Binder design against the Clostridia protease Prp

The target is the ribosomal processing cysteine protease Prp from Clostridia, with this sequence: MITAKFVYSGDVITEFSVSGHSGSAERGKDIICSAVSSAAYMTVNTLTEIMLLNPEITEKDGFLGIRLTQKEAAAANDLLRGFELHLKELSEIYPNYIKIERGAE

The starting design is a minibinder of 77 residues: HLSPEERARLENYARVIASYAKRDPRLARYLERGDFRRAYEHLLRVGSFSAAWMAMLLRRMMRRMTREELEEAFRRQ

Modelled complex:
């Protein structure tokens, strides 16, 4: 099970995390993990290399977390909402493999 | 010539890579020795998505920083 969490402050996503990034021998599970990881890394790469932001990154076994200041999050709002939409739609296709959680600060 | 903002991002990449290296003793050894080329090649051989992303971060550092700056960035971790 892959869990993606999005934390809102008002209408702006200020944090997200993806957990359950573990290698798997299961063929279908590998593809889904790869799709989620690729989208998350593209999102982080856009934040750092295109928008030139310096988000707080937490990396550990099976976990990637990103925290932005309110100003940074406001600037990246469309990108982060696009990422959330992408994973939400994947979770509707793969409900047994992807879970989306939404929180507030 | 690195701006303070770019330096902060590159140093943050060092912290992320060092965190990952706690679970990859070979990578940790290459970083400790300052053998960044072999560290990069090792990450490519691991083949996981997280290792690939670490390789992207390390390559960015190697393209923007001198060897001395690289060594200092990882020493701080």
């Amino acid at each position: 099970m892959i869990t993606a969490k999005f934390v809102y402050s008002g209408d702006v996503i200020t944090e997200f995390s993806v957990s359950g990034h573990s290698g798997s021998a299961e063929r279908g599970k590998d593809i889904i993990c790869s799709a989620v990881s690729s989208a998350a890394y593209m999102t982080v790469n856009t934040l750092t290399e295109i928008m030139l932001l310096n988000p707080e990154i937490t990396e550990k076994d099976g976990f990637l977390g990103i925290r932005l200041t309110q100003k940074e999050a406001a600037a990246a709002n469309d990108l982060l909402r696009g990422f959330e939409l992408h994973l939400k739609e994947l979770s509707e296709i793969y409900p047994n493999y992807i879970k989306i959680e939404r929180g507030a600060e | 010539h690195l701006s303070p903002e770019e330096r902060a991002r590159l140093e943050n990449y060092a912290r992320v890579i060092a965190s990952y290296a706690k679970r990859d003793p070979r990578l940790a050894r290459y970083l400790e020795r300052g053998d960044f080329r072999r560290a990069y090649e090792h990450l490519l051989r691991v083949g996981s998505f997280s290792a690939a992303w670490m390789a992207m971060l390390l390559r960015r550092m190697m393209r923007r920083m001198t060897r001395e700056e690289l060594e200092e960035a990882f020493r701080r971790q």

All structures and outcomes here are computed predictions, and none has been measured in an experiment.

The first variant carries R9→K, in helix 1 of the binder. The original arginine hydrogen-bonds to the backbone of target L52 and lies against target L52, L53 and N54. According to the prediction, R9→K probably impairs binding. The lysine still touches target N54, but now hydrogen-bonds to the backbone of target T48 and forms a salt bridge with target E49. These contacts do not explain the decline, though they show that a new salt bridge need not bring a gain. The starting design remains the parent, the best design so far, from which the next variant is made.

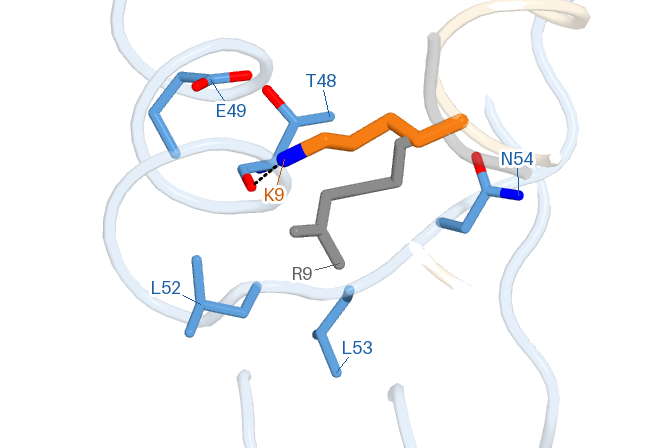
R9→K beside target T48, E49, L52, L53 and N54, with the old side chain gray, the new one orange and the target's residues blue. Only one of the repeated predictions is pictured each time, with dashes for its possible hydrogen bonds; a bond that most other predictions lack is treated as absent in the text.

Let's talk about N12→Q, also in helix 1, where the asparagine hydrogen-bonds to target N54 and to the backbone of target P55. The replacement is predicted to help binding. Glutamine keeps both bonds, adds one to the backbone of target I57 and rests against that residue. It carries the same amide on a side chain one carbon longer, and the extra reach likely lets it span from the target's loop to the adjoining strand. This variant becomes the parent.

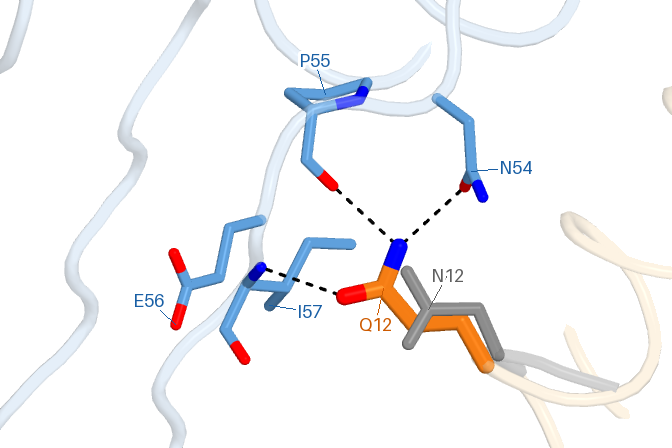
N12→Q beside target N54, P55, E56 and I57.

In helix 4, binder F49 sits against S34, S37 and S38 on a target helix. If F49→M is introduced, the computed verdict for binding is improvement. Methionine keeps the serine contacts and also reaches target Y41, while binder Y13 settles against target T48. A plausible reading is that this patch of small side chains accommodates a slimmer, more flexible residue better than a rigid aromatic ring. The parent now carries both Q12 and M49.

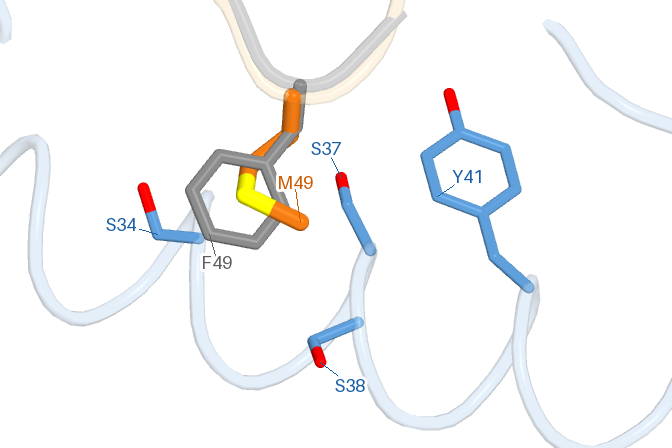
F49→M beside target S34, S37, S38 and Y41.

The replacement V16→A trims a helix 1 side chain that nestles against target I57 and E59. In the model, V16→A weakens binding greatly. Alanine only grazes target E59, and binder Q12 and W53 both lose their close fit against target I57. The valine's branched side chain seems to fill the space over this strand and support its neighbors, so removing it loosens a whole cluster. The parent keeps V16.

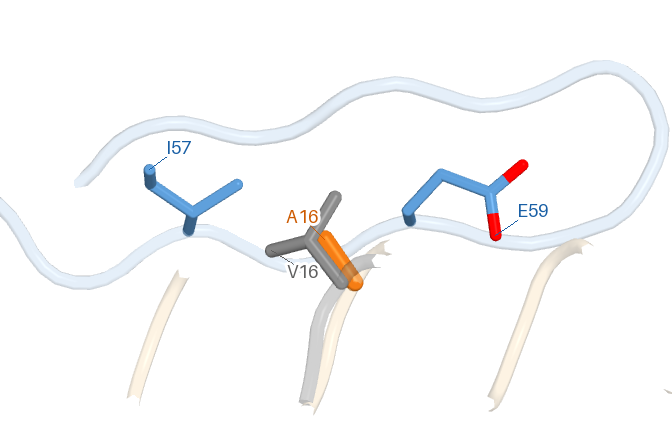
V16→A beside target I57 and E59.

Binder R64, in helix 4, forms a salt bridge with target E49. For the R64→K variant, predicted binding to the target persists about unchanged. Lysine makes no lasting contact with the target, so this bridge appears dispensable, perhaps because binder R60 also pairs with target E49. With nothing gained, the replacement is not carried forward.

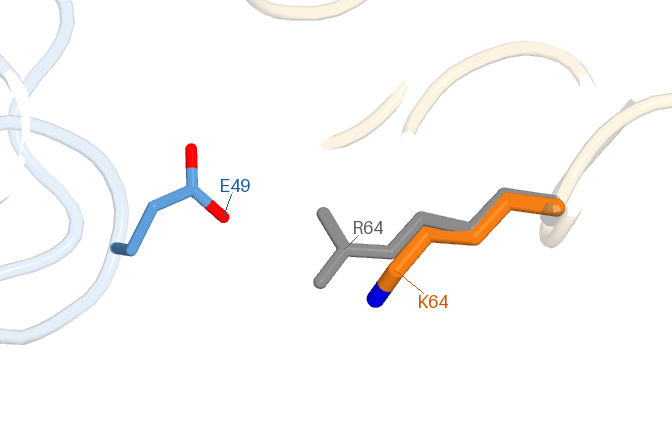
R64→K beside target E49.

Next comes Y20→F, which removes the hydroxyl from a helix 1 tyrosine whose backbone hydrogen-bonds to target E59. Y20→F probably makes little difference to binding, the prediction says. Phenylalanine just brushes target E59, and binder M49 slips away from target Y41. Neither the hydroxyl nor the lost contacts seem to contribute much. The parent stays as it is.

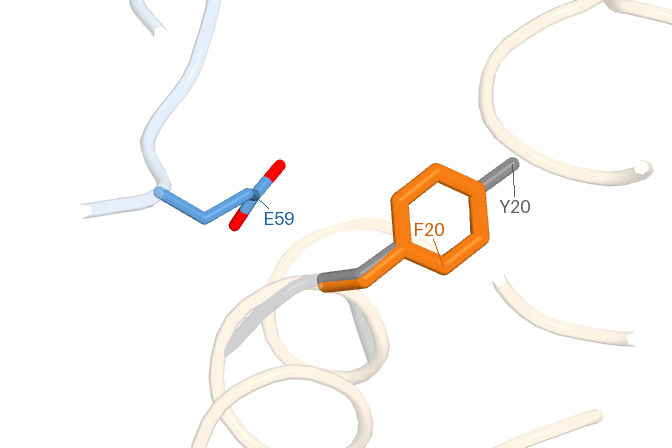
Y20→F beside target E59.

Let's talk about R23→V. This helix 1 arginine forms a salt bridge with target E59 and lies along target K60 and D61. The replacement is expected to hurt binding. Valine finds no stable partner, and binder S19 loses a hydrogen bond to target E59, although binder Y20 now leans on that glutamate. A short, nonpolar side chain presumably lacks both the reach and the charge for this largely acidic patch, and the parent keeps R23.

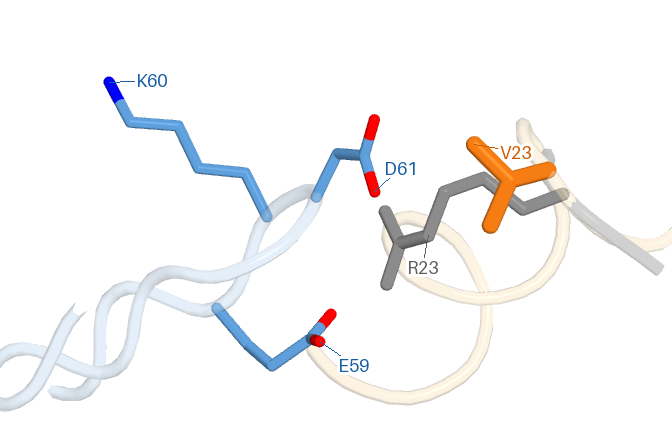
R23→V beside target E59, K60 and D61.

Binder A8, in helix 1, makes only glancing contact with target N54. If A8→S is introduced, the predicted verdict for binding is essentially no change. The serine hydroxyl does form a hydrogen bond to target N54. Polar groups give up bonds to water in order to pair with each other, which may be why this one earns so little. The replacement is not kept.

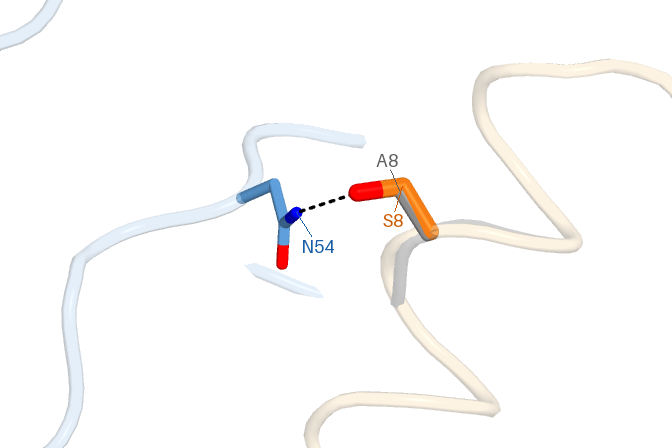
A8→S beside target N54.

The replacement Y20→D returns to the helix 1 tyrosine and its backbone hydrogen bond to target E59. Y20→D sharply weakens predicted binding. Aspartate puts a negative charge close to that of target E59. Elsewhere, binder S19 loses a hydrogen bond to the same glutamate, and binder Y13 and M49 no longer fit snugly against target T48 and Y41, respectively. Since phenylalanine is tolerated here, charge repulsion is the likely cause, though loss of the ring may add to it. The parent keeps Y20.

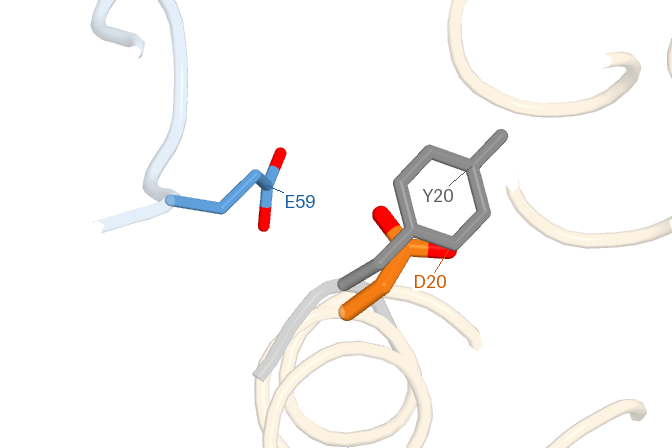
Y20→D beside target E59.

Binder Q12 hydrogen-bonds to target N54 and to the backbone of target P55 and I57, and it also rests against that isoleucine. For the Q12→D variant, modelled binding to the target deteriorates. Aspartate only skims target P55 and I57. Binder W53 also loses touch with target I57, and a new hydrogen bond from binder R9 to target N54 does not compensate. Aspartate is shorter than glutamine and, unlike either amide tried here, cannot donate a side-chain hydrogen bond, so the position seems to reward both reach and a donor. Q12 stays.

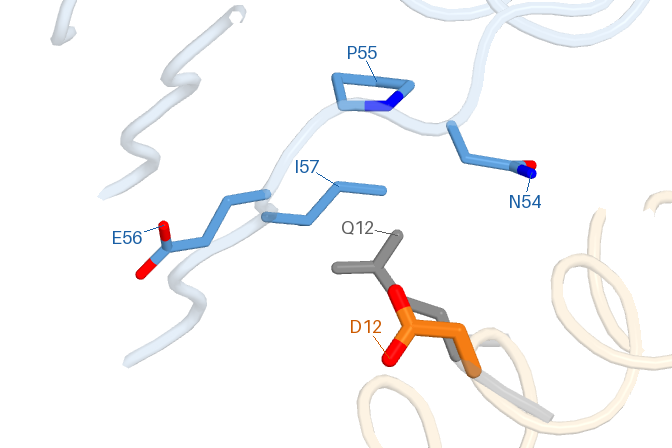
Q12→D beside target N54, P55, E56 and I57.

The replacement R9→E reverses a charge in helix 1. In the current parent, this arginine lies against target T48, L52 and N54 and hydrogen-bonds to the backbone of target L52. R9→E probably impairs binding, by the model's estimate. Glutamate gives up those contacts and sits near the negatively charged target E49, while binder Y13 loses both its hydrogen bond and its packing with target T48. Repulsion between the two acids is a reasonable explanation, and the variant is set aside.

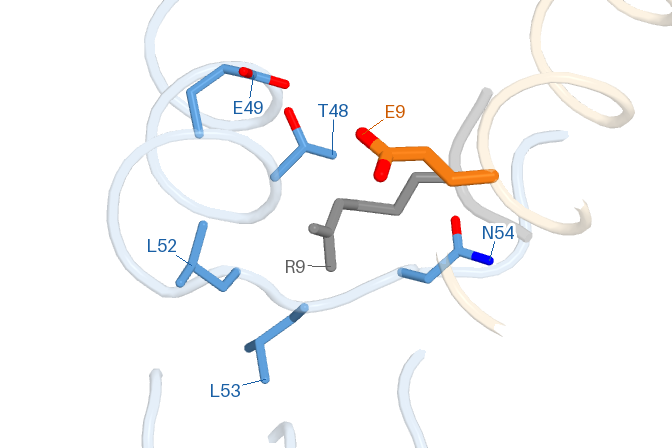
R9→E beside target T48, E49, L52, L53 and N54.

Let's talk about R60→K, in helix 4. The arginine hydrogen-bonds to target N45, and it both lies against target E49 and forms a salt bridge with it. The replacement is predicted to hurt binding severely. Lysine still touches target E49 but makes neither polar interaction, and binder W53 and M54 lose contact with target I57 and E59, respectively. The charge is the same, so what likely matters is arginine's longer reach and broad guanidinium group, which can engage two residues a helical turn apart. The parent keeps R60.

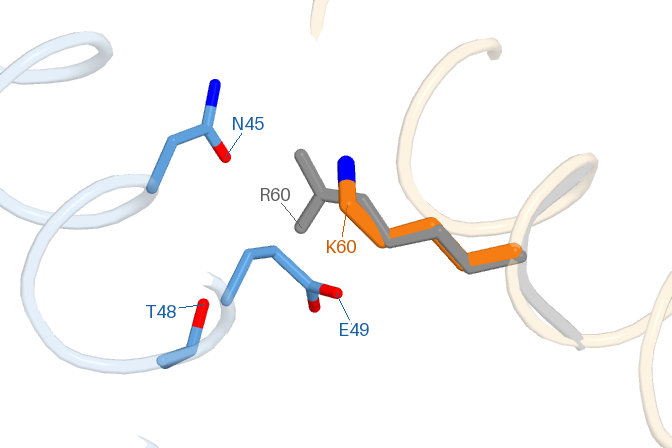
R60→K beside target N45, T48 and E49.

Back in helix 1, binder R23 pairs with target E59 and runs alongside target K60 and D61. If R23→H is introduced, the expected verdict for binding is impairment. Histidine touches only target D61, and although binder Y20 moves against target E59, the salt bridge is gone. Histidine is shorter than arginine and mostly uncharged at neutral pH. Together with the valine result, this suggests a need for a long, positive side chain, and R23 stays.

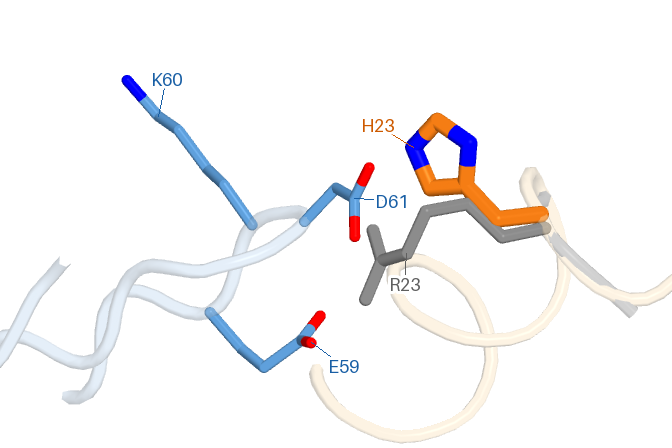
R23→H beside target E59, K60 and D61.

The replacement R9→T puts a small, neutral residue in place of the arginine that contacts target T48, L52 and N54 and bonds to the backbone of target L52. R9→T has no appreciable effect on computed binding. Threonine makes only faint contact with target T48, E49, L53 and N54, and binder W53 draws away from target I57. The arginine's contacts therefore look dispensable. Lysine and glutamate may fare worse because each brings a charge close to target E49 and disturbs its surroundings, though this is uncertain. The parent is unchanged.

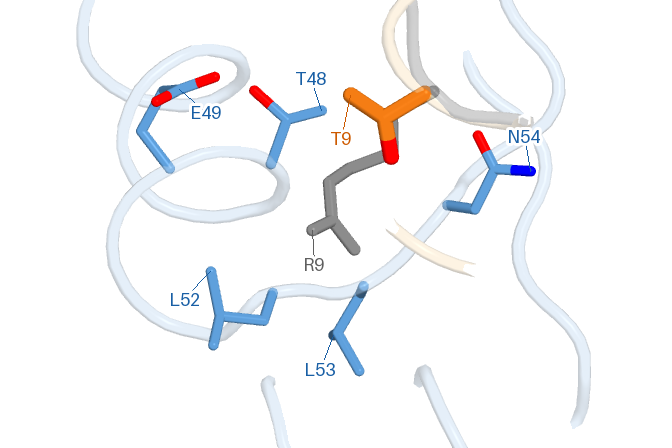
R9→T beside target T48, E49, L52, L53 and N54.

Binder W53, in helix 4, presses against target Y41, V44, I57 and L64 and hydrogen-bonds to target N45. For the W53→L variant, predicted binding to the target deteriorates steeply. Leucine retains target Y41 and L64 but loses the others. The backbone of binder M49 gains a hydrogen bond to target Y41, while binder S19 loses one to target E59. Hydrophobic character alone appears insufficient: the large indole ring spans the target's helix and strands and supplies an NH donor, and leucine cannot match that combination. The parent keeps W53.

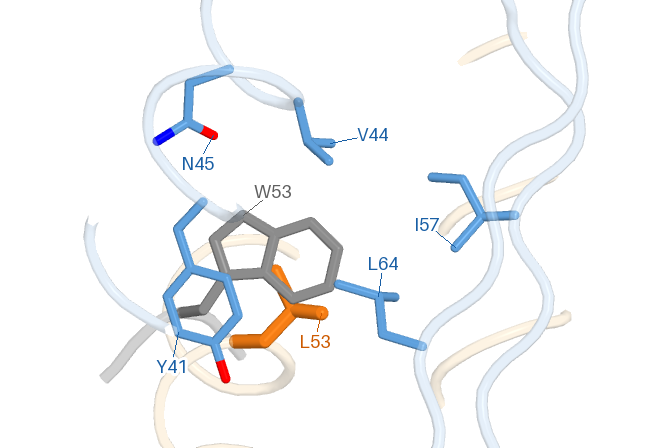
W53→L beside target Y41, V44, N45, I57 and L64.

The replacement M49→Q places a polar side chain of similar length where methionine covers target S34, S37, S38 and Y41. M49→Q probably makes no real difference to binding, as modelled. Glutamine touches only target S34 and S37, and binder Y13 eases off target T48. This argues that reaching target Y41 is not the main source of methionine's advantage over phenylalanine. M49 remains in the parent.

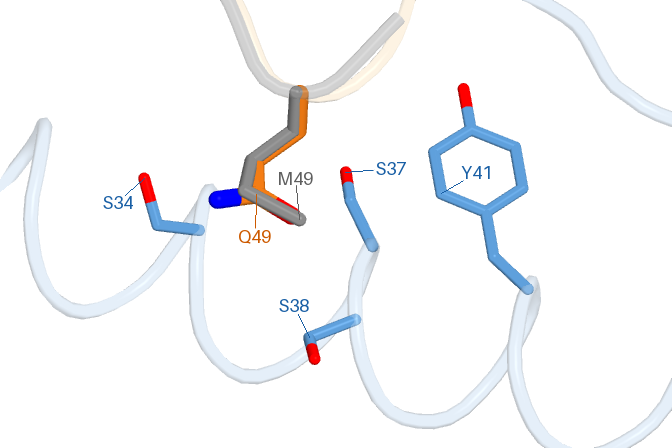
M49→Q beside target S34, S37, S38 and Y41.

Let's talk about M49→L, which offers a branched side chain in place of the methionine lying on target S34, S37, S38 and Y41. It is not predicted to change binding appreciably. Leucine touches all the same residues. Methionine, glutamine and leucine thus fare alike, consistent with a site that cares more about avoiding the bulky ring than about polarity. The parent again keeps M49.

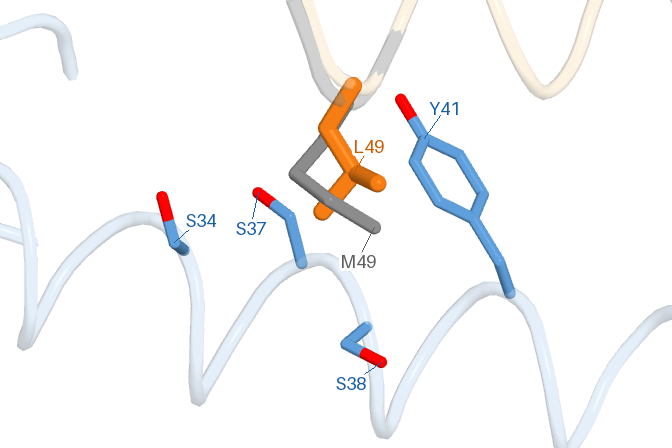
M49→L beside target S34, S37, S38 and Y41.

The best design overall carries N12→Q and F49→M. It is predicted to bind far better than the starting design, and its interface is modelled with confidence.

Its sequence is: HLSPEERARLEQYARVIASYAKRDPRLARYLERGDFRRAYEHLLRVGSMSAAWMAMLLRRMMRRMTREELEEAFRRQ

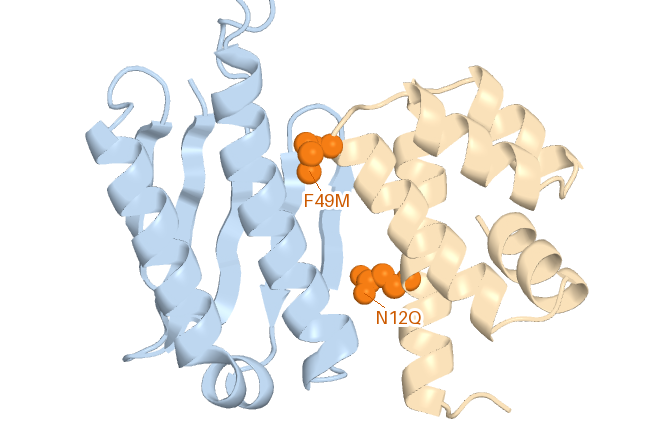
The final complex, with the target pale blue, the binder pale orange and the side chains changed by N12→Q and F49→M as orange spheres.

The predictions favor a binder that uses helices 1 and 4 to grip both the target helix bearing N45 and E49 and the target strand bearing I57 and E59. Among the positions tested, binder V16, W53 and R60 carry the interface. Position 16 needs enough nonpolar bulk to cover target I57, position 53 a large ring that can also donate a hydrogen bond to target N45, and position 60 an arginine linking target N45 and E49.

Around this core, the predictions favor glutamine at binder position 12 to reach the target backbone, arginine at 23 to pair with target E59, and a medium-sized, nonaromatic side chain at 49. Either tyrosine or phenylalanine serves at 20, and serine at 8, threonine at 9 and lysine at 64 are each tolerated without gain. The changes to avoid are shrinking binder V16 or W53, putting a shorter, uncharged residue at 23, and placing acids at 9, 12 or 20, especially at 20 beside target E59. Lysine is also a poor substitute for arginine at binder position 9, and above all at 60.